# Redesigning a minibinder against Fork head transcription factor 1

Our target was Fork head transcription factor 1 from Spirotrichea.

Target sequence: MVDKKNSTLDRGEEAYAKLVSENFRVFYMTELEVEIGREKKDNDPKYFCLAETGTLSKQHAKIFWDKDQNDFFIKNLSKNKIHVDFQELTNEKPPMRLKNMCPILMAKIKLYFLLPQDK

Starting binder sequence: NNSSALDKNGELRKFDNNDLLAAVIVALLDVYYAVKMGESSKEAEKAFIKFVFDNATIEEIKEFKKIALDEGADPEIANKMFDEALKAKKQQ

Predicted structure:
Amino acid sequence: MVDKKNSTLDRGEEAYAKLVSENFRVFYMTELEVEIGREKKDNDPKYFCLAETGTLSKQHAKIFWDKDQNDFFIKNLSKNKIHVDFQELTNEKPPMRLKNMCPILMAKIKLYFLLPQDK
Amino acid sequence: NNSSALDKNGELRKFDNNDLLAAVIVALLDVYYAVKMGESSKEAEKAFIKFVFDNATIEEIKEFKKIALDEGADPEIANKMFDEALKAKKQQ
Repeated sequence: MVDKKNSTLDRGEEAYAKLVSENFRVFYMTELEVEIGREKKDNDPKYFCLAETGTLSKQHAKIFWDKDQNDFFIKNLSKNKIHVDFQELTNEKPPMRLKNMCPILMAKIKLYFLLPQDK
Repeated sequence: NNSSALDKNGELRKFDNNDLLAAVIVALLDVYYAVKMGESSKEAEKAFIKFVFDNATIEEIKEFKKIALDEGADPEIANKMFDEALKAKKQQ
């Protein structure tokens, strides 16, 4: 019998941000630093397996909280460029600030970065 | 407020687990993305209207519009899409 484990993103789970990929896959960032890549890791809250495809690096990008600037940033860790809010980011450039609702394109896969909304 | 990631006390915000609002925001962003890419946004617009029509009340649509704009959605696209959904809903 397949278990009755709580779903990864059950109601009431707290997250600082979420990443919504194509086909409405959602990764909830419960940690202030997350790497994105192609590795399937069992329930690692600091790693988002975006897709198991060779066009992604194992360490493709990193999203992190910058305490001094009070914002989330993204760093490209791959040899291929990514796009952040339609601006090119190479691994030689410094991290870019992530705004709410920011589209991110890496390895031809689209993501949205969402912050909590006020009600 | 200087950062949308912080609350009024300067502390990191956390989600309140509102799945409908998140889905509406994603549908809106698909319209935004298509427009910014210079592609036809027609299919994304239809998807937004249908999703909101099927899943939200008039009062929820008004609330979601306000939240989206307050949180930084593109005003031209957000106003257009939410107003079209409201018009469709009121004709129901």

Every structure and binding outcome described here came from a computational prediction, and none was measured.

## The binder's opening loop and its helices

We began with two substitutions in the binder, arginine 13 to tyrosine and glutamate 71 to alanine. Arg13, in the opening loop, lay against the target's Pro116 and formed a salt bridge with its Asp118. Glu71, in helix 3, touched the target's Gln117 and made hydrogen bonds to Asn100 and the backbone of Asp118.

The pair was disfavored by the calculation, and we kept the starting design. The variant could not be placed reliably on the target, so its contacts were unknown. Removing polar interactions may have hurt, but neither substitution could be singled out.

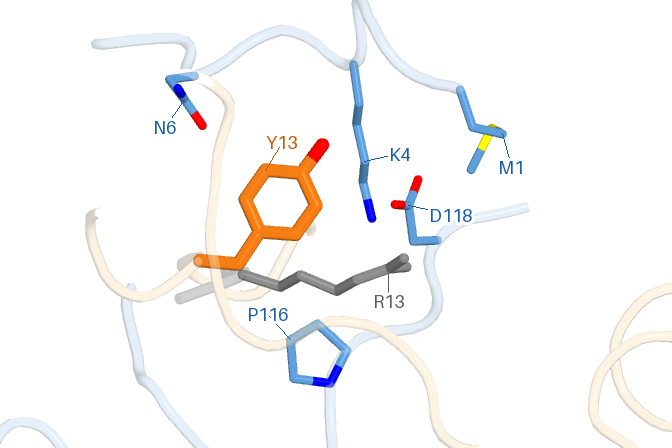
Binder arginine 13 to tyrosine, with the old side chain in gray, the new one in orange and target residues, including Pro116 and Asp118, in blue. Throughout, dashed lines are the polar contacts of just the one model drawn; the text follows the consensus of the predictions, so the two can differ.

The second step changed aspartate 16 to tryptophan, farther along the same binder loop. The aspartate had no lasting contact with the target.

Computed binding went up, and this became the best design so far. Yet the tryptophan only grazed the target's Asp118, while the binder's Arg13 lost its salt bridge and its Val26 lost contact with target Phe24. These contacts did not explain the gain.

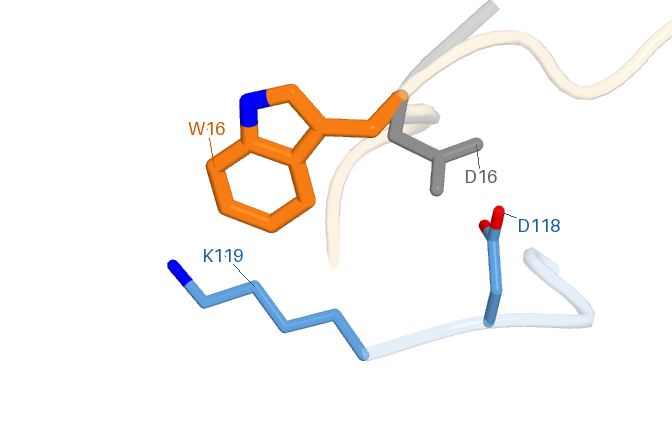
Binder aspartate 16 to tryptophan, shown with target Asp118 and Lys119.

Next came serine 3 to tryptophan together with lysine 14 to arginine, both in the binder's loop. Ser3 had no steady partner, whereas Lys14 rested against the target's Glu14 and Tyr16 and formed a salt bridge with that glutamate.

Predicted affinity decreased, and both were dropped. Trp3 merely brushed the target's Asn100 and Leu115. Arg14 still touched Glu14, but without the salt bridge or the tyrosine contact. Arginine's broader charged tip may have fitted less well than lysine's, although the tryptophan could also have been responsible.

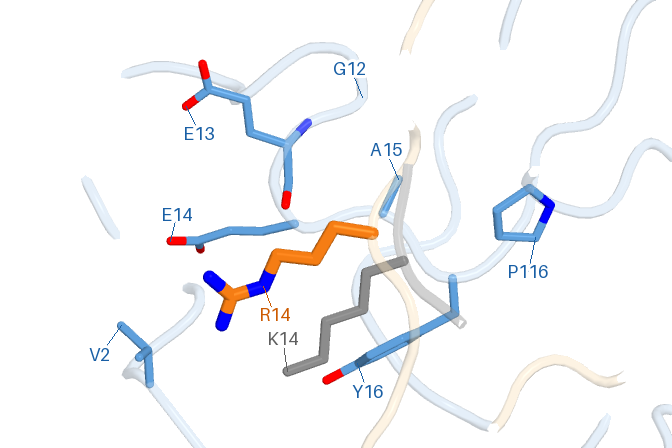
Binder lysine 14 to arginine, with target residues including Glu14, Ala15 and Tyr16.

The fourth step combined arginine 13 to glutamate with tyrosine 33 to histidine. The binder's Arg13 touched target Pro116 and made a hydrogen bond to its backbone. Tyr33, in binder helix 1, lay against the target's Phe86, Pro103 and Lys110.

This was predicted to be strongly deleterious, and we kept neither. Glu13 touched the target's Pro116 and Lys119 but lacked the hydrogen bond, and His33 no longer reached Pro103. A charged glutamate cannot donate a hydrogen bond as arginine does, and histidine offers less nonpolar surface than tyrosine, so either could have contributed.

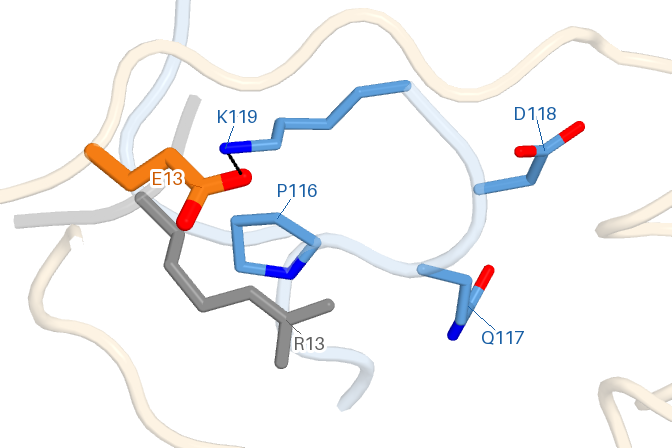
Binder arginine 13 to glutamate, beside target Pro116, Gln117, Asp118 and Lys119.

## The face of helix 1

We then changed the binder's alanine 22 to serine. The alanine made only glancing contact with the target's Lys18 and Gln117.

The substitution was predicted to boost binding, and we carried it forward alongside Trp16. Serine formed hydrogen bonds with both of those target residues. The likely lesson was that a small side chain facing polar neighbors could engage them with an added hydroxyl, while demanding very little extra room.

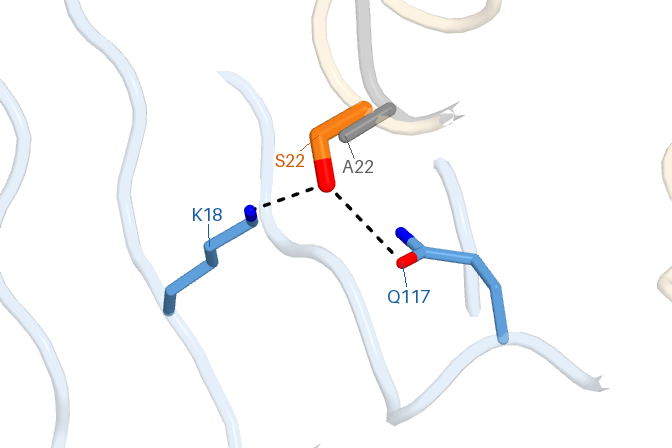
Binder alanine 22 to serine, with target Lys18 and Gln117.

The sixth step was tyrosine 33 to tryptophan, at the binder position that met the target's Phe86, Pro103 and Lys110.

Computed binding went down, so tyrosine stayed. Tryptophan retained those partners and also reached the target's Leu105 and Tyr112, leaving no obvious loss to blame. Perhaps the larger ring fitted the surface less comfortably, since touching more residues need not mean fitting them better.

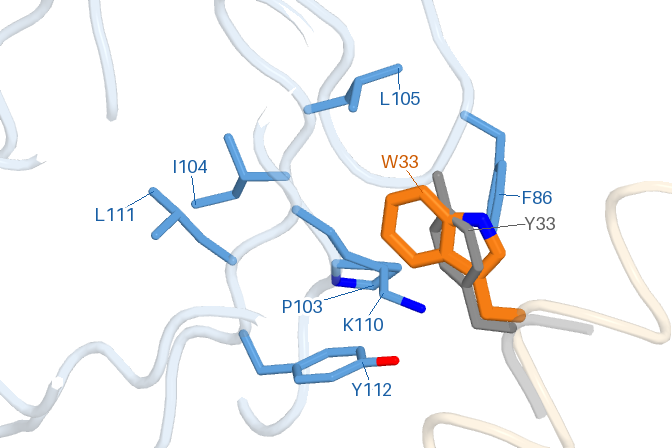
Binder tyrosine 33 to tryptophan, among target residues including Phe86, Pro103, Leu105, Lys110 and Tyr112.

About one helical turn away, we changed aspartate 30 to glutamine. The binder's Asp30 formed a salt bridge with target Lys110 and hydrogen bonds with target Tyr112.

The substitution was predicted to be neutral and was not adopted. Glutamine gave up the salt bridge, and backbone hydrogen bonds from binder positions 29 and 30 to Tyr112 disappeared. However, its side chain still bonded to that tyrosine and also reached the backbone of target Glu22. Gains and losses may have roughly cancelled in this design.

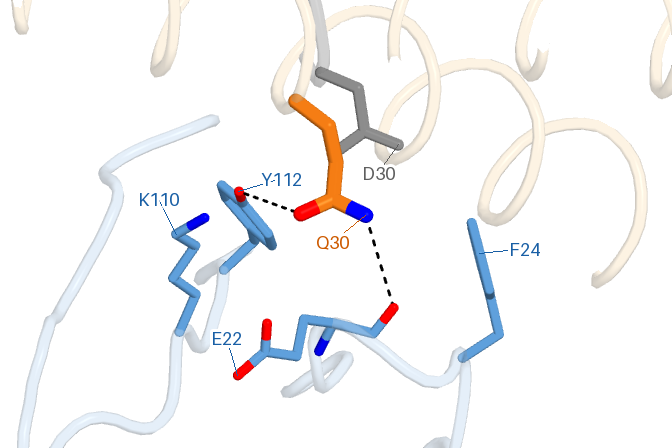
Binder aspartate 30 to glutamine, with target Glu22, Phe24, Lys110 and Tyr112.

## The loop's pocket and the neighboring helix

The eighth step paired phenylalanine 15 to isoleucine with glutamate 60 to aspartate. The binder's Phe15 occupied a pocket lined by target residues Ala15 through Lys18, Leu115 and Pro116, and its backbone bonded to that of Ala15. Glu60, in binder helix 3, had no persistent target contact.

Predicted affinity increased, and both substitutions entered the best design so far. Ile15 lay outside the pocket, against the target's Glu14 and Asp118, while the binder's Trp16 gained contact with target Ala17 and now covered much of the phenylalanine's former site. Removing one aromatic ring may have let its larger neighbor settle in. That remained an inference, because neither substitution was tested alone.

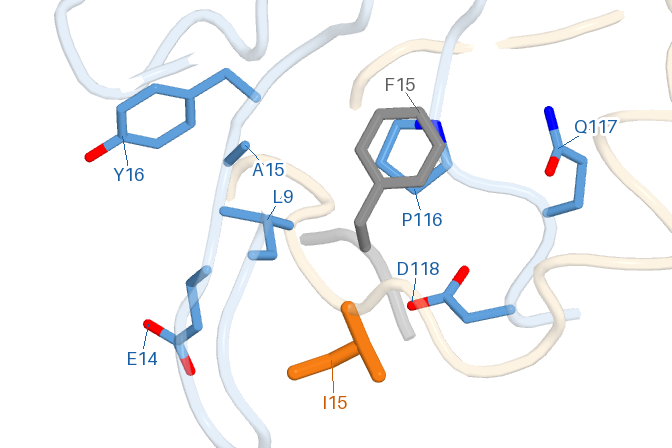
Binder phenylalanine 15 to isoleucine, with target residues including Glu14, Ala15, Tyr16, Pro116 and Asp118.

With that loop in place, we tried aspartate 30 to glutamine and tyrosine 33 to tryptophan together. The binder's Asp30 still engaged target Lys110 and Tyr112, and its Tyr33 still met target Phe86, Pro103 and Lys110.

The calculation disfavored the combination, and we set it aside. Gln30 touched the target's Glu22 and Tyr112 without hydrogen bonds or a salt bridge, while Trp33 spread onto its Ile104, Leu105 and Tyr112. The added bulk apparently did not make up for the lost polar interactions.

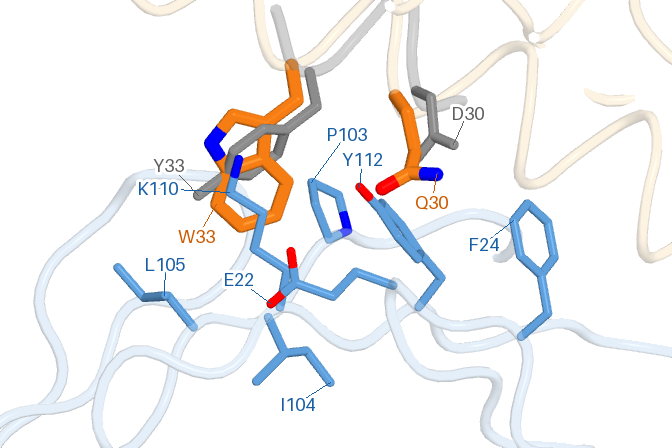
Binder tyrosine 33 to tryptophan and aspartate 30 to glutamine, with target residues including Glu22, Pro103, Lys110 and Tyr112.

The tenth step changed tryptophan 16 to arginine. By now this binder residue touched the target's Leu9, Ala15, Ala17, Lys18, Tyr28, Leu114, Leu115 and Pro116, with a hydrogen bond to the backbone of Ala15.

Arginine was predicted to diminish binding, so we retained tryptophan. Arg16 left the pocket and formed a salt bridge with target Glu14. The binder's Ile15 moved onto target Ala15 and Ala17, and its Ser22 lost the bond to target Gln117. A flexible, charged side chain was probably a poor replacement for a broad ring in this largely nonpolar site.

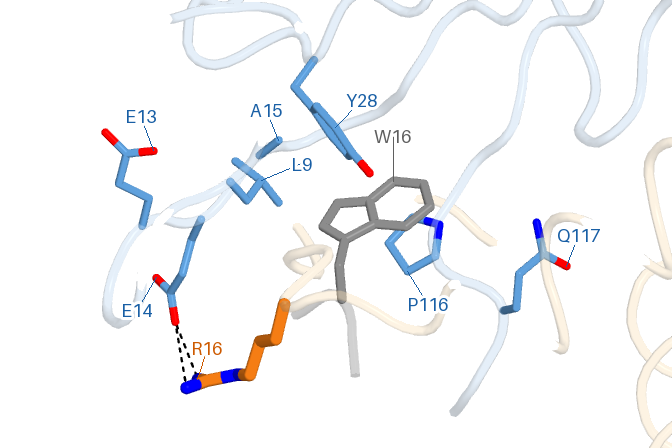
Binder tryptophan 16 to arginine, with target residues including Leu9, Glu14, Ala15, Tyr28 and Pro116.

Back on the binder's helix 1, we combined alanine 23 to tyrosine with tyrosine 33 to tryptophan. Ala23 had no regular partner, and Tyr33 sat against the target's Phe86, Pro103 and Lys110.

Computed binding went down, and neither was kept. Tyr23 only skimmed target Val26, while Trp33 again extended to target Ile104, Leu105 and Tyr112. The binder's Tyr32 lost target Pro103, and its Trp16 lost target Tyr28. The larger rings may have disturbed how the binder was seated.

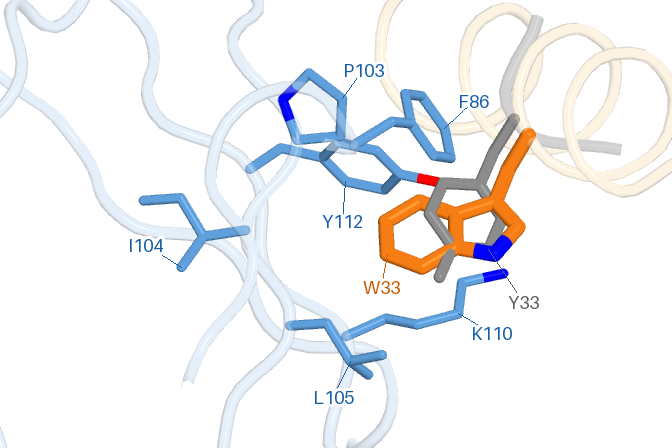
Binder tyrosine 33 to tryptophan, beside target Phe86, Pro103, Ile104, Leu105, Lys110 and Tyr112.

The twelfth step was asparagine 17 to phenylalanine in the binder's loop. The asparagine made only faint contact with the target's Gln117 and Asp118.

Predicted affinity was essentially unchanged, and the best design so far stood. Phe17 entered the pocket, touching target Ala15 through Lys18 and Leu114 through Gln117, while the binder's Trp16 surrendered target Ala17, Lys18 and Tyr28. The rings seemed to compete for one site, so that the new contacts largely replaced existing ones.

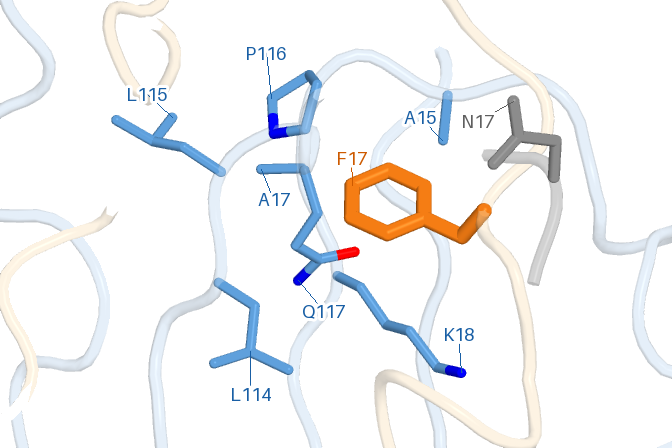
Binder asparagine 17 to phenylalanine, with the old binder overlaid on the new pose, near target residues including Ala17, Lys18, Leu115 and Pro116.

## Along helix 1 and the loop leading into it

We next revisited aspartate 30 to glutamine alone, now in the binder carrying Ile15 and Asp60. As before, Asp30 had its salt bridge to target Lys110 and hydrogen bonds to target Tyr112.

This time the substitution was predicted to be deleterious, and aspartate remained. Gln30 again bonded to Tyr112 and the backbone of target Glu22, at the expense of the salt bridge and the backbone bonds to Tyr112. Much the same exchange had been neutral earlier. Its cost apparently depended on the rest of the binder, though the contacts did not show why.

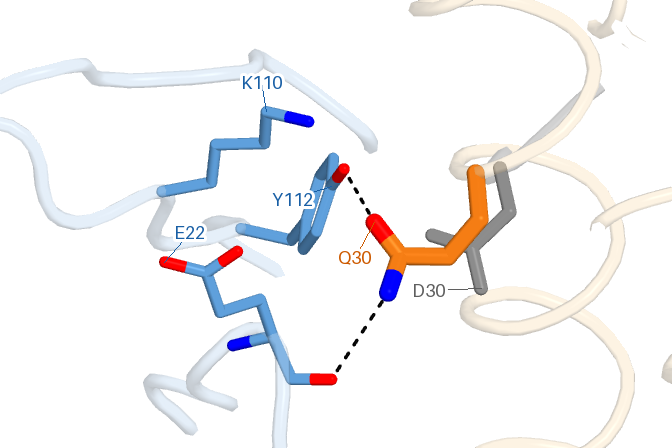
Binder aspartate 30 to glutamine, beside target Glu22, Lys110 and Tyr112.

The fourteenth step changed asparagine 18 to glutamine, lengthening a binder loop residue that had no stable contact with the target.

Predicted affinity decreased, and we kept asparagine. Glutamine found no partner either, but the binder's Ile25 lost contact with target Gln117. An indirect effect on the loop's shape was possible, though nothing at position 18 itself accounted for the result.

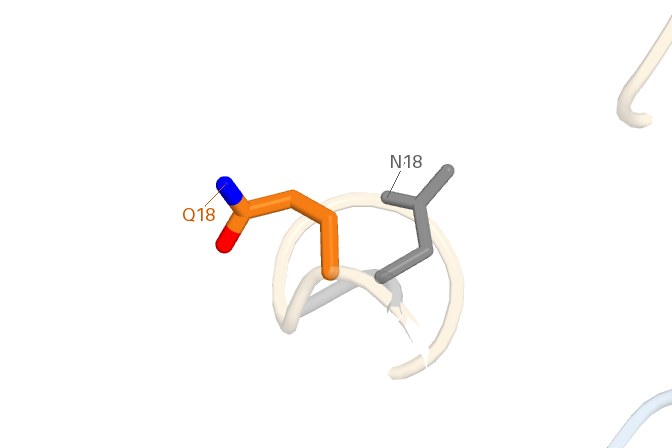
Binder asparagine 18 to glutamine, with no target residue near enough to be drawn.

Then we tried alanine 23 to tyrosine by itself. The binder's alanine still made no steady contact with the target.

The substitution was disfavored by the calculation and was left behind. Tyr23 reached target Phe24, but the binder's Arg13 lost its salt bridge to target Asp118, and its Tyr32 lost target Pro103. As in the earlier pairing, accommodating a large ring here may have cost interactions elsewhere.

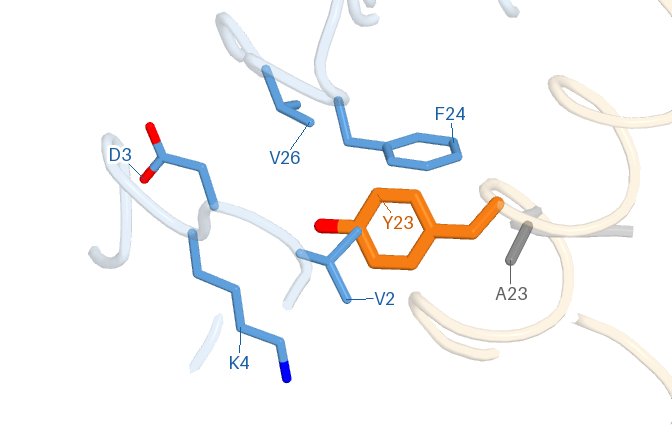
Binder alanine 23 to tyrosine, with target residues including Phe24 and Val26.

The sixteenth step changed isoleucine 25 to serine. From the binder's helix 1, Ile25 leaned against the target's Met101 and Gln117.

Computed binding went down sharply, so isoleucine stayed. Serine held no lasting contact, and the binder shifted on the target. Its Arg13 lost the hydrogen bond to target Pro116, and its Ser22 lost the one to Gln117. The branched, nonpolar isoleucine probably served as a support that kept other interactions aligned, a job for which serine was too small and polar.

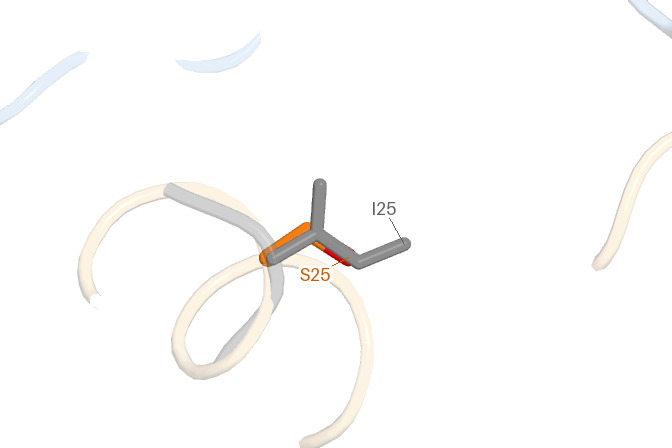
Binder isoleucine 25 to serine, with the old binder overlaid on the new pose and no target residue close enough to appear.

The next step joined tryptophan 16 to arginine with tyrosine 33 to tryptophan. The binder's Trp16 filled the pocket around target Ala17 and Leu115, and its Tyr33 met target Phe86, Pro103 and Lys110.

Together they were predicted to diminish binding greatly, and both were rejected. Arg16 had no steady partner, Trp33 made its familiar wider contacts, and the binder's Ser22 and Ile25 both lost target Gln117. Each substitution had been disfavored alone, and their costs plausibly accumulated.

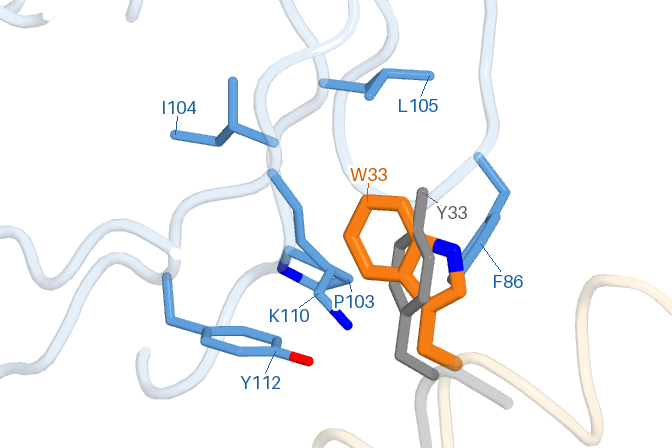
Binder tyrosine 33 to tryptophan, shown with target Phe86, Pro103, Ile104, Leu105, Lys110 and Tyr112.

## The whole interface

The best design overall came from the eighth step. It carried phenylalanine 15 to isoleucine, aspartate 16 to tryptophan, alanine 22 to serine and glutamate 60 to aspartate. The calculation favored it strongly over the start, and its interface was predicted with confidence.

Final binder sequence: NNSSALDKNGELRKIWNNDLLSAVIVALLDVYYAVKMGESSKEAEKAFIKFVFDNATIEDIKEFKKIALDEGADPEIANKMFDEALKAKKQQ

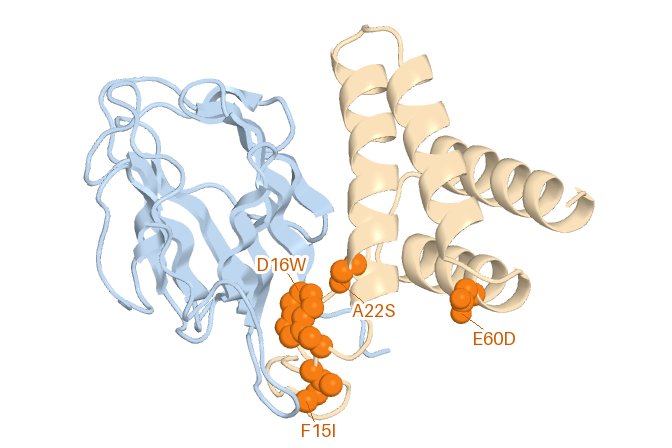
The whole final complex, with the target in pale blue, the binder in pale orange and side chains that differ from the start as orange spheres.

So what did this target want from a binder? In the loop, the predictions favored one large aromatic side chain in the pocket around target Ala17, Leu115 and Pro116, best supplied by Trp16 with isoleucine beside it. Another ring at position 17 added no predicted benefit. The binder's Arg13 and Lys14 complemented target Asp118 and Glu14, although neither was changed in isolation.

Along helix 1, the predictions favored a small hydrogen-bonding serine at 22, facing target Lys18 and Gln117, and a substantial nonpolar side chain at 25, against target Met101. Aspartate at 30, paired with target Lys110 and Tyr112, matched or outperformed glutamine. Tyrosine was the preferred ring at 33, against target Phe86 and Pro103.

The calculations argued against serine at binder position 25 most strongly among single substitutions, and also against arginine at 16, glutamine at 18, tyrosine at 23 and tryptophan at 33. On the helix in particular, they favored side chains that matched their neighbors in size and chemistry over ones that simply reached more of the target.